Mutating a nanobody against a Paraglaciecola J domain-containing protein

The target, a J domain-containing protein from Paraglaciecola (possibly one domain of it): MQHLHLEKYLVDILSEHPQGLSEYQLIGILQQPPYEVFDKTALSETLTLFQCHFVLFHSLYQLRAQGLRAKQYDLQIFATNIKFLPYVSEGVGLAAVDKLQNYYLDWQNFAVTTEQDVETLLSQFWYAMTGGKKNLSIDDAVLSKITEAYKAFELPMDSKMSVVKSTYLHLQHRHHPDKGGDKKRSQQLEAQFQLIKDYLRQ

The starting binder, a nanobody (VHH): EVQLVESGGGLVQTGGSLRLSCTASGSTFSLSGMGWYRQVPGTQYELVAGIRRTGLKIYEDSVKGRFTISRDNAKNTLYLQMNSLKPEDTGMYYCAGLDLFLRPASWGQGTQVTVSS

Here is the predicted structure of the unmutated complex.
């Protein structure tokens, strides 16, 4: 229901760009008048970026399914280039396995994904980029910043993630701008928390 | 779309320095992390240095203390400062990044670094 307008907008936009658009370009158009489907700050936070991406790709795969059922068009869905394709009665390779279609069409994958799940995916992907090699180490200056973050949290560096998170929430409650706290301190605490999370998930 | 263009390679003597640059077109905020890779011909790409959006930096042990990775968000540019270069640092160097959707950004043709004895 809430994305009914998005599919109509995608048809309008993609029809005006037969050469295709990247996901970034498409989201940018959708953030501006007359569409304004996504908030102008949607890409500035990790979770909202994932949510924006998922909503867009859900609609793209719905649109593709509609075109294939109606035998009217196909849709190329690459993050670097999204465009209409002519309908072909048999798509070579399309009948194999389309795990991406199943993923994006299942709204439960949006509903159950949390900020922690997105951060876990980032950690696993960073691990994959390294090939699981153990001859990598953290920069000494950054390790000093991590040590300072643990010090500011009043925690030993072997603290578990659950303890770090509860400490963060307690500190933010005390220093949050809504409680008359210093906005700069609250932002510093957030940055320190994110850095500790990256450290723990390496 | 994110396009990555590497530059700054060349031929240097042992002990010399080079600074590699990687310019990203499009939005760099869609990248979860970036890294410099090198390839010895006939082998897999090897991560040399990486940097995450949080500022966490990692180095391969053989380059730690000699190489420095950094980002200039205003210039949309990733750097690798390579000091005290050794012949074993010779290779093709590539810039790569991952978006938040676990898809690799494009990487370019690479930039050759050759360290002579």

At the site, the binder's CDR2 loop and adjoining framework pair backbone to backbone with the target's Asn135, Ser137 and Asp139, along a short strand. CDR2 also meets target helices at Trp126 and Asp198, while CDR3 reaches the target's Phe50, His53 and Phe125. Numbering is sequential along each chain rather than by an antibody scheme, and residues belong to the binder unless assigned to the target. All structures and binding outcomes here are computer predictions, not measurements. Each step mutates the parent, the best design so far.

1. In CDR1, p.Phe29Ile is predicted to be tolerated, with no real change, so the parent stays. Phe29 rests against target Tyr24 and Leu43, whereas isoleucine finds no stable partner as the binder shifts. Those ring contacts appear dispensable.

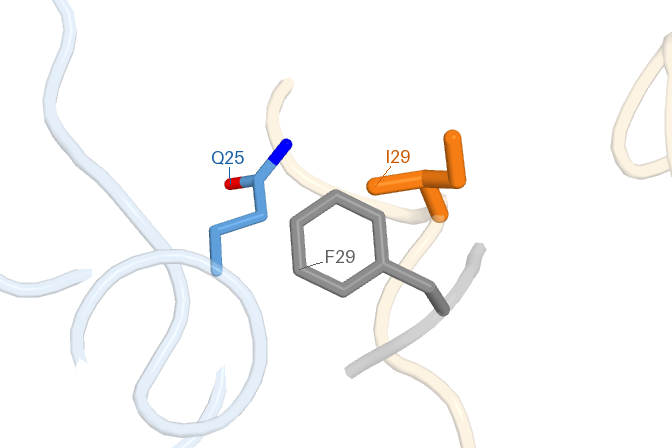
The p.Phe29Ile site with target Gln25, showing the old side chain in gray, the new in orange and the target in blue. Each close-up shows one of several predicted models, with close polar atoms joined by dashes; the description keeps to bonds found in a majority of the models.

2. The CDR2 mutation p.Arg52His is predicted to be severely damaging. Arg52 lies against target Trp126 and forms a salt bridge with target Asp198. Histidine is shorter and mostly neutral, but the variant cannot be placed reliably, leaving the cause uncertain.

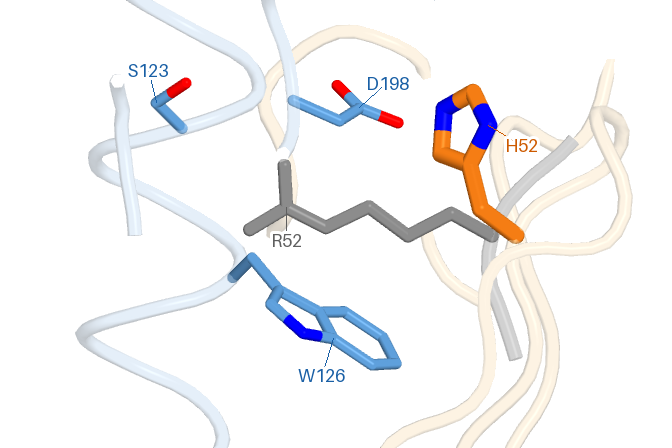
The p.Arg52His variant laid onto the parent's pose, with target Trp126 and Asp198.

3. Together, p.Arg52Tyr and CDR3's p.Leu98Gly underperform badly in silico. They remove the arginine's salt bridge and the leucine that touches target Phe125. Again no reliable binding arrangement emerges, and this step cannot separate their effects.

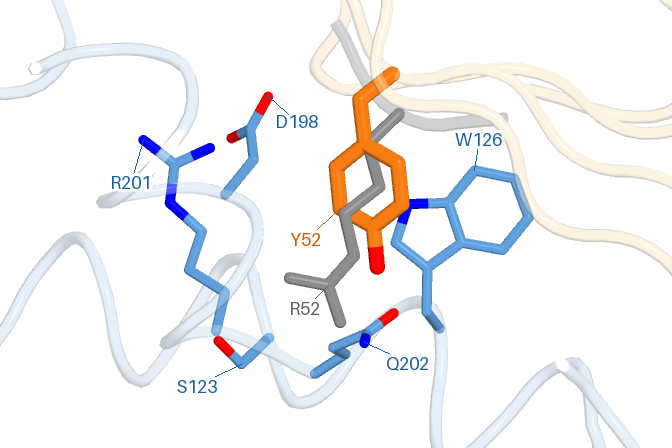
The p.Arg52Tyr site with target Trp126, Asp198 and Arg201.

4. The combination p.Phe29Ser, p.Ser32Tyr, p.Thr54Ser and p.Leu100Pro is predicted to bind far better and becomes the parent. In a shifted pose, CDR2's Ser54 keeps threonine's hydrogen bond to target Asp198, adds another through its backbone and reaches target Leu195. In CDR3, Pro100 trades target Leu49 for target Tyr24 and a backbone hydrogen bond to target Arg201. Neither new CDR1 residue makes steady contact, and Arg52 loses its salt bridge. A better overall fit may explain the gain, but no single mutation can be credited.

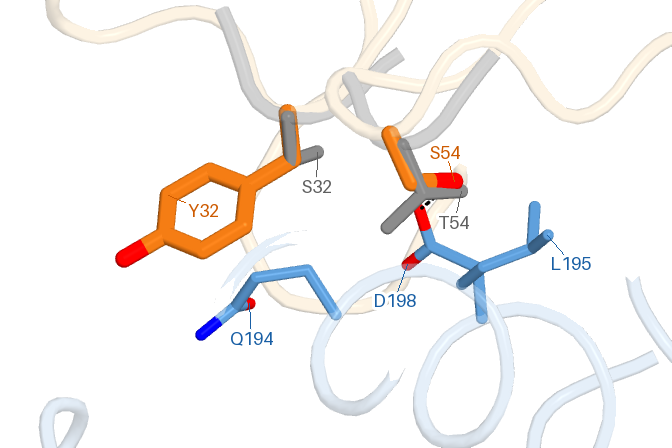
Mutations p.Thr54Ser and p.Ser32Tyr with target Gln194, Leu195 and Asp198.

5. With p.Tyr59Val in CDR2 and p.Asp99Phe in CDR3, predicted binding worsens. Val59 preserves the backbone pairing with target Ser137 but loses tyrosine's contact with target Asp139. Phe99 leaves target Tyr24 and only grazes target Phe125, so its ring seems to offer little in return.

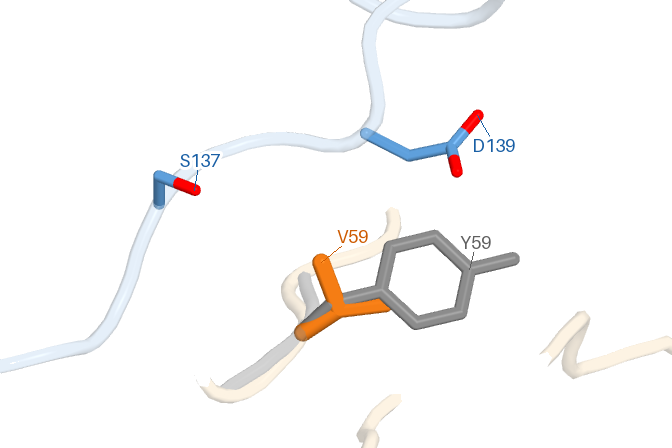
The p.Tyr59Val site with target Ser137 and Asp139.

6. The CDR3 pair p.Asp99Gly and p.Arg103Phe is predicted to be very damaging. Gly99 loses contact with target Tyr24, and Phe103 touches target Glu23 without arginine's salt bridge. Pro100 also loses its partners, suggesting a wider disturbance of the loop.

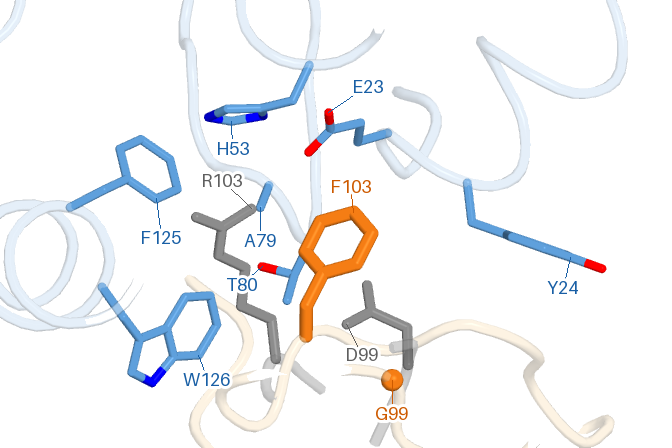
Mutations p.Arg103Phe and p.Asp99Gly with target Glu23, Tyr24 and Trp126.

7. Alone, p.Arg52Leu underperforms the parent in silico. Leucine still touches target Asp198 but cannot make arginine's hydrogen bond to target Gln202, and Ser54 loses its backbone bond to target Asp198. In this pose, those polar contacts appear useful.

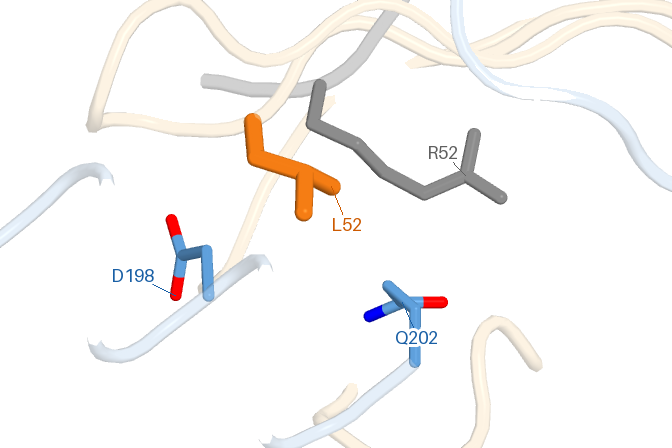
The p.Arg52Leu site with target Asp198 and Gln202.

8. Combining p.Arg52Leu with p.Asp99Gly is also predicted to weaken binding. The same hydrogen bonds disappear, and the binder moves, taking positions 99 and 100 off target Tyr24. New contacts elsewhere apparently fail to compensate.

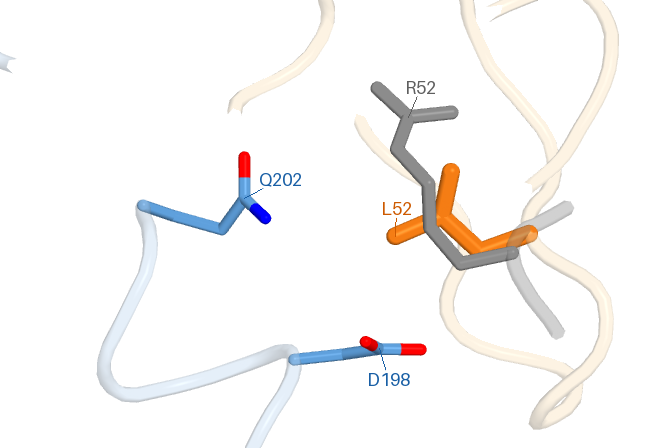
Mutation p.Arg52Leu in the double variant, with target Asp198 and Gln202.

9. In CDR1, p.Gly33Ala is predicted to be damaging. Glycine has no steady partner, while alanine reaches target Trp126, but the binder shifts and Ser54 loses packing and its backbone bond with target Asp198. Even a methyl group may interfere with seating here.

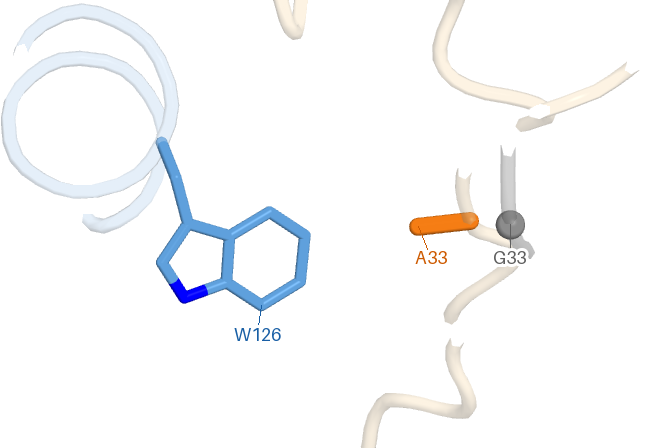
The p.Gly33Ala site with target Trp126.

10. The set p.Arg52Pro, p.Asp99Glu, p.Pro100Ile and p.Arg103Lys underperforms heavily in silico. The original residues engage the target's Glu23, Tyr24, Asp198 and Arg201, among others, but the variant has no trustworthy pose to compare. Adding proline to CDR2 and removing it from CDR3 could reshape both loops.

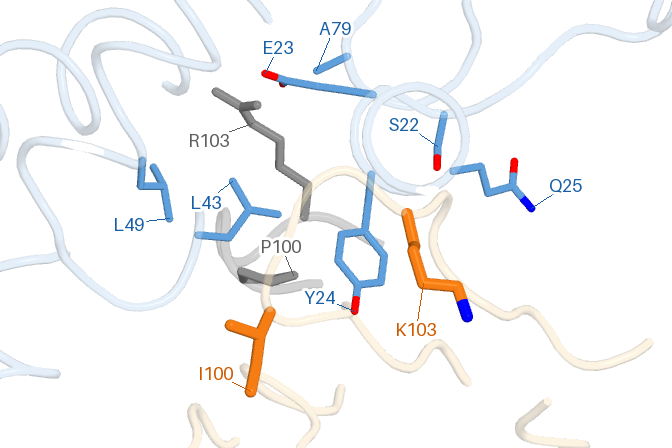
Mutations p.Arg103Lys and p.Pro100Ile laid onto the parent's pose, with target Glu23, Tyr24 and Ala79.

11. A variant carrying p.Gly55Trp, p.Ile58Leu, p.Pro100Gln and p.Pro104Tyr is predicted to bind worse. Trp55 reaches target Leu195, Tyr104 adds target Ala79 and Met129, and Leu58 retains target Ile138. However, Gln100 loses proline's contacts and Ser54 loses its backbone bond to target Asp198. The added aromatic packing seems not to repay those losses.

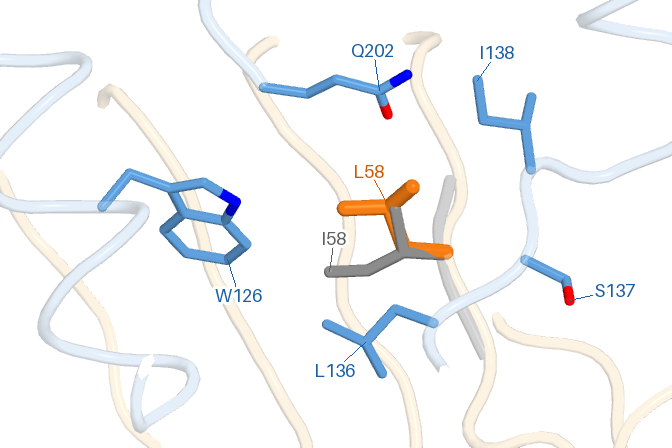
The p.Ile58Leu site with target Trp126, Ile138 and Gln202.

12. On its own, p.Leu98Gly outperforms the parent in silico and is carried forward. Leu98 has no steady contact in this parent, and glycine merely brushes target Phe125. The binder resettles, however, bringing Tyr32 against target Leu122 and Phe125 and into a hydrogen bond with target Asp198. The benefit is probably indirect, through extra room or flexibility. Ser54's backbone bond is lost here too, so its loss alone cannot explain the earlier setbacks.

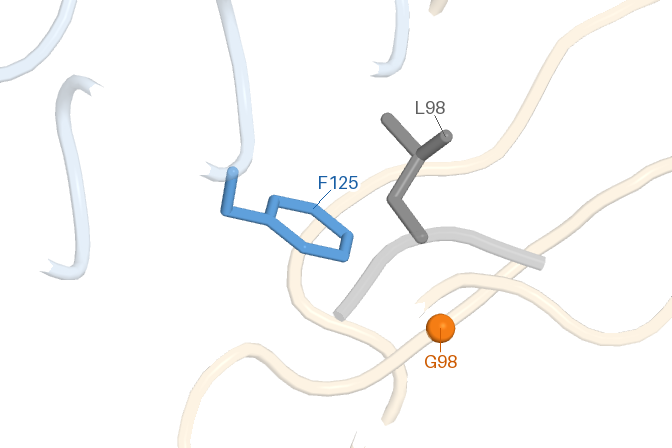
The p.Leu98Gly site with target Phe125.

13. Now p.Arg52Leu with p.Arg103Phe is predicted to be advantageous, giving a new parent. Leu52 gives up the salt bridge to target Asp198 that arginine has regained, but keeps target Trp126 and adds target Met129. Phe103 rests on target Leu100, whereas Arg103 only skims target Phe125 and no longer pairs with target Glu23. Both mutations appear in earlier losing variants, so the changed pose may suit hydrophobic residues better, although their separate contributions are unknown.

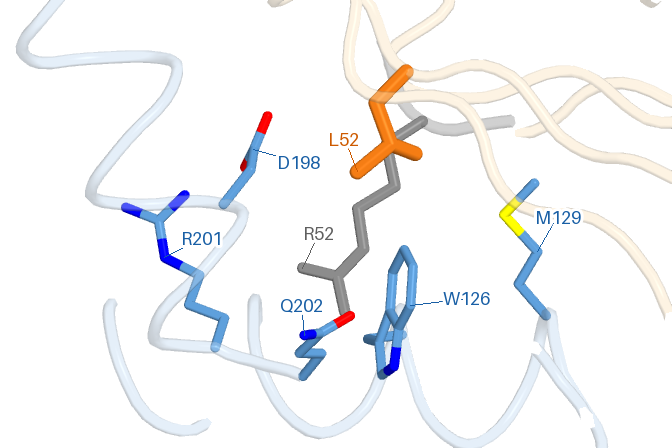
The p.Arg52Leu site with target Trp126, Met129 and Asp198.

14. Introducing p.Ser27Gly, p.Gly33Leu, p.Ile58Val and p.Phe101Arg lowers predicted binding. Phe101 sits among the target's Phe50, His53, Val118 and Leu121, while arginine leaves this largely nonpolar patch for target Thr46. That is a plausible cause, but Leu33 also adds bulk against target Trp126, as in step 9. Val58 keeps similar contacts, and position 27 is peripheral.

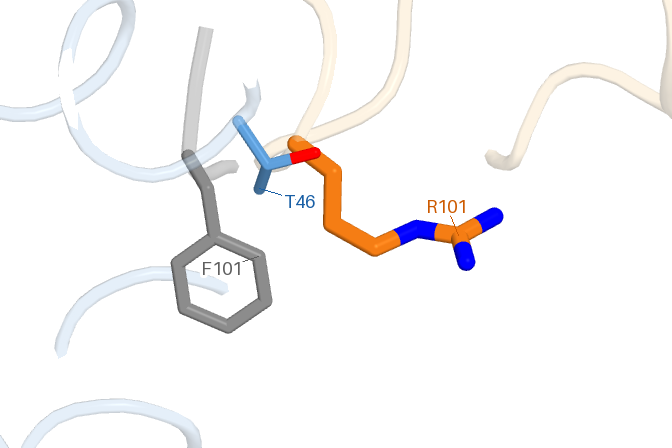
The p.Phe101Arg site with target Thr46.

15. In CDR2, p.Leu56Phe performs about like the parent in silico and is not kept. The ring retains leucine's contacts with target Trp126, Asp198 and Tyr199 and adds target Ile138, Ile146 and Leu195. There seems to be room for it, but the contacts do not explain the lack of gain.

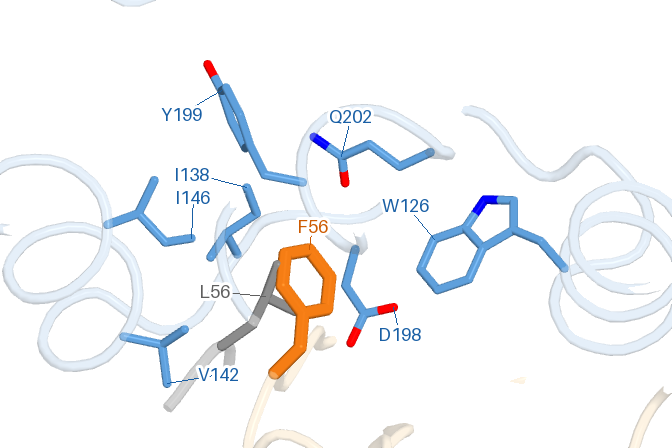
The p.Leu56Phe site with target Trp126, Ile138, Ile146 and Tyr199.

16. Pairing CDR1's p.Gly35Tyr with p.Asp99Glu is predicted to make binding far worse. Where glycine just reaches target Met129, tyrosine presses on it and on target Trp126, while Leu52 and Leu56 lose their respective contacts there. The ring may crowd out CDR2. Yet Glu99 also loses aspartate's contact with target Ala79, so the cause remains open.

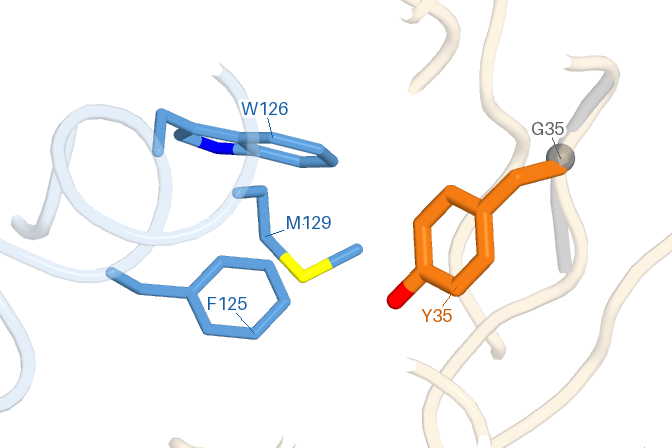
The p.Gly35Tyr site with target Phe125, Trp126 and Met129.

17. The CDR1 mutation p.Leu31Tyr is predicted to be neutral, and the parent stands. Either side chain lies against target Thr80, suggesting that the ring and hydroxyl find nothing more to use.

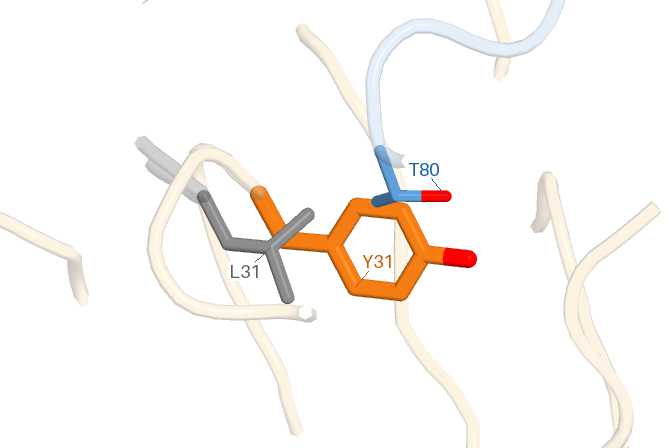
The p.Leu31Tyr site with target Thr80.

The best design comes from step 13 and carries p.Phe29Ser, p.Ser32Tyr, p.Arg52Leu, p.Thr54Ser, p.Leu98Gly, p.Leu100Pro and p.Arg103Phe. It is predicted to bind far better than the start, with a confidently modelled interface.

Its sequence: EVQLVESGGGLVQTGGSLRLSCTASGSTSSLYGMGWYRQVPGTQYELVAGILRSGLKIYEDSVKGRFTISRDNAKNTLYLQMNSLKPEDTGMYYCAGGDPFLFPASWGQGTQVTVSS

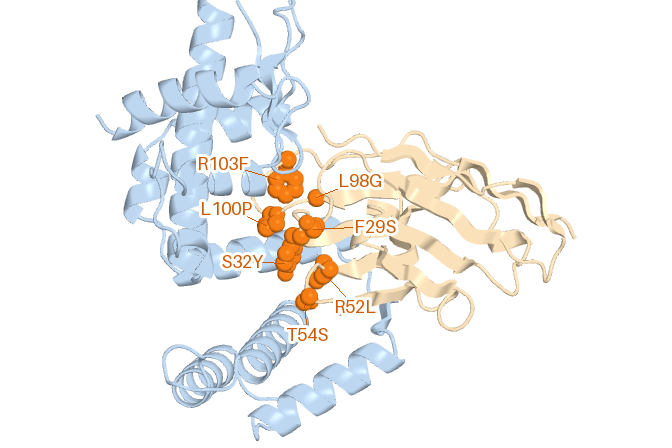
The final complex, with the target pale blue, the binder pale orange and side chains that differ from the start as orange spheres.

The predictions favor a binder that pairs with the target's strand through the backbones of Lys57, Tyr59 and Asp61, flanked by salt bridges from Glu46 and Glu60 to target Lys133 and from Lys64 to target Asp140. They favor hydrophobic side chains at 52, 56 and 58 around target Trp126, with the hydroxyl-bearing Tyr32 and Ser54 hydrogen bonding to target Asp198. In CDR3, the preferred design has glycine at 98, proline at 100 against target Leu122 and Phe125, and nonpolar residues at 101 to 103, with the Phe101 ring beside target Phe50 and His53. Several of these preferences rest on contacts or combined mutations rather than isolated tests.

The predictions argue against enlarging Gly33 or placing histidine at 52. Less certainly, they disfavor bulk at 35, charge at 101 and replacing Asp99, each tried only alongside other mutations. They also make context decisive: Leu52 and Phe103 are favored together once Gly98 is present, so a mutation rejected in one pose can be worth retesting in another.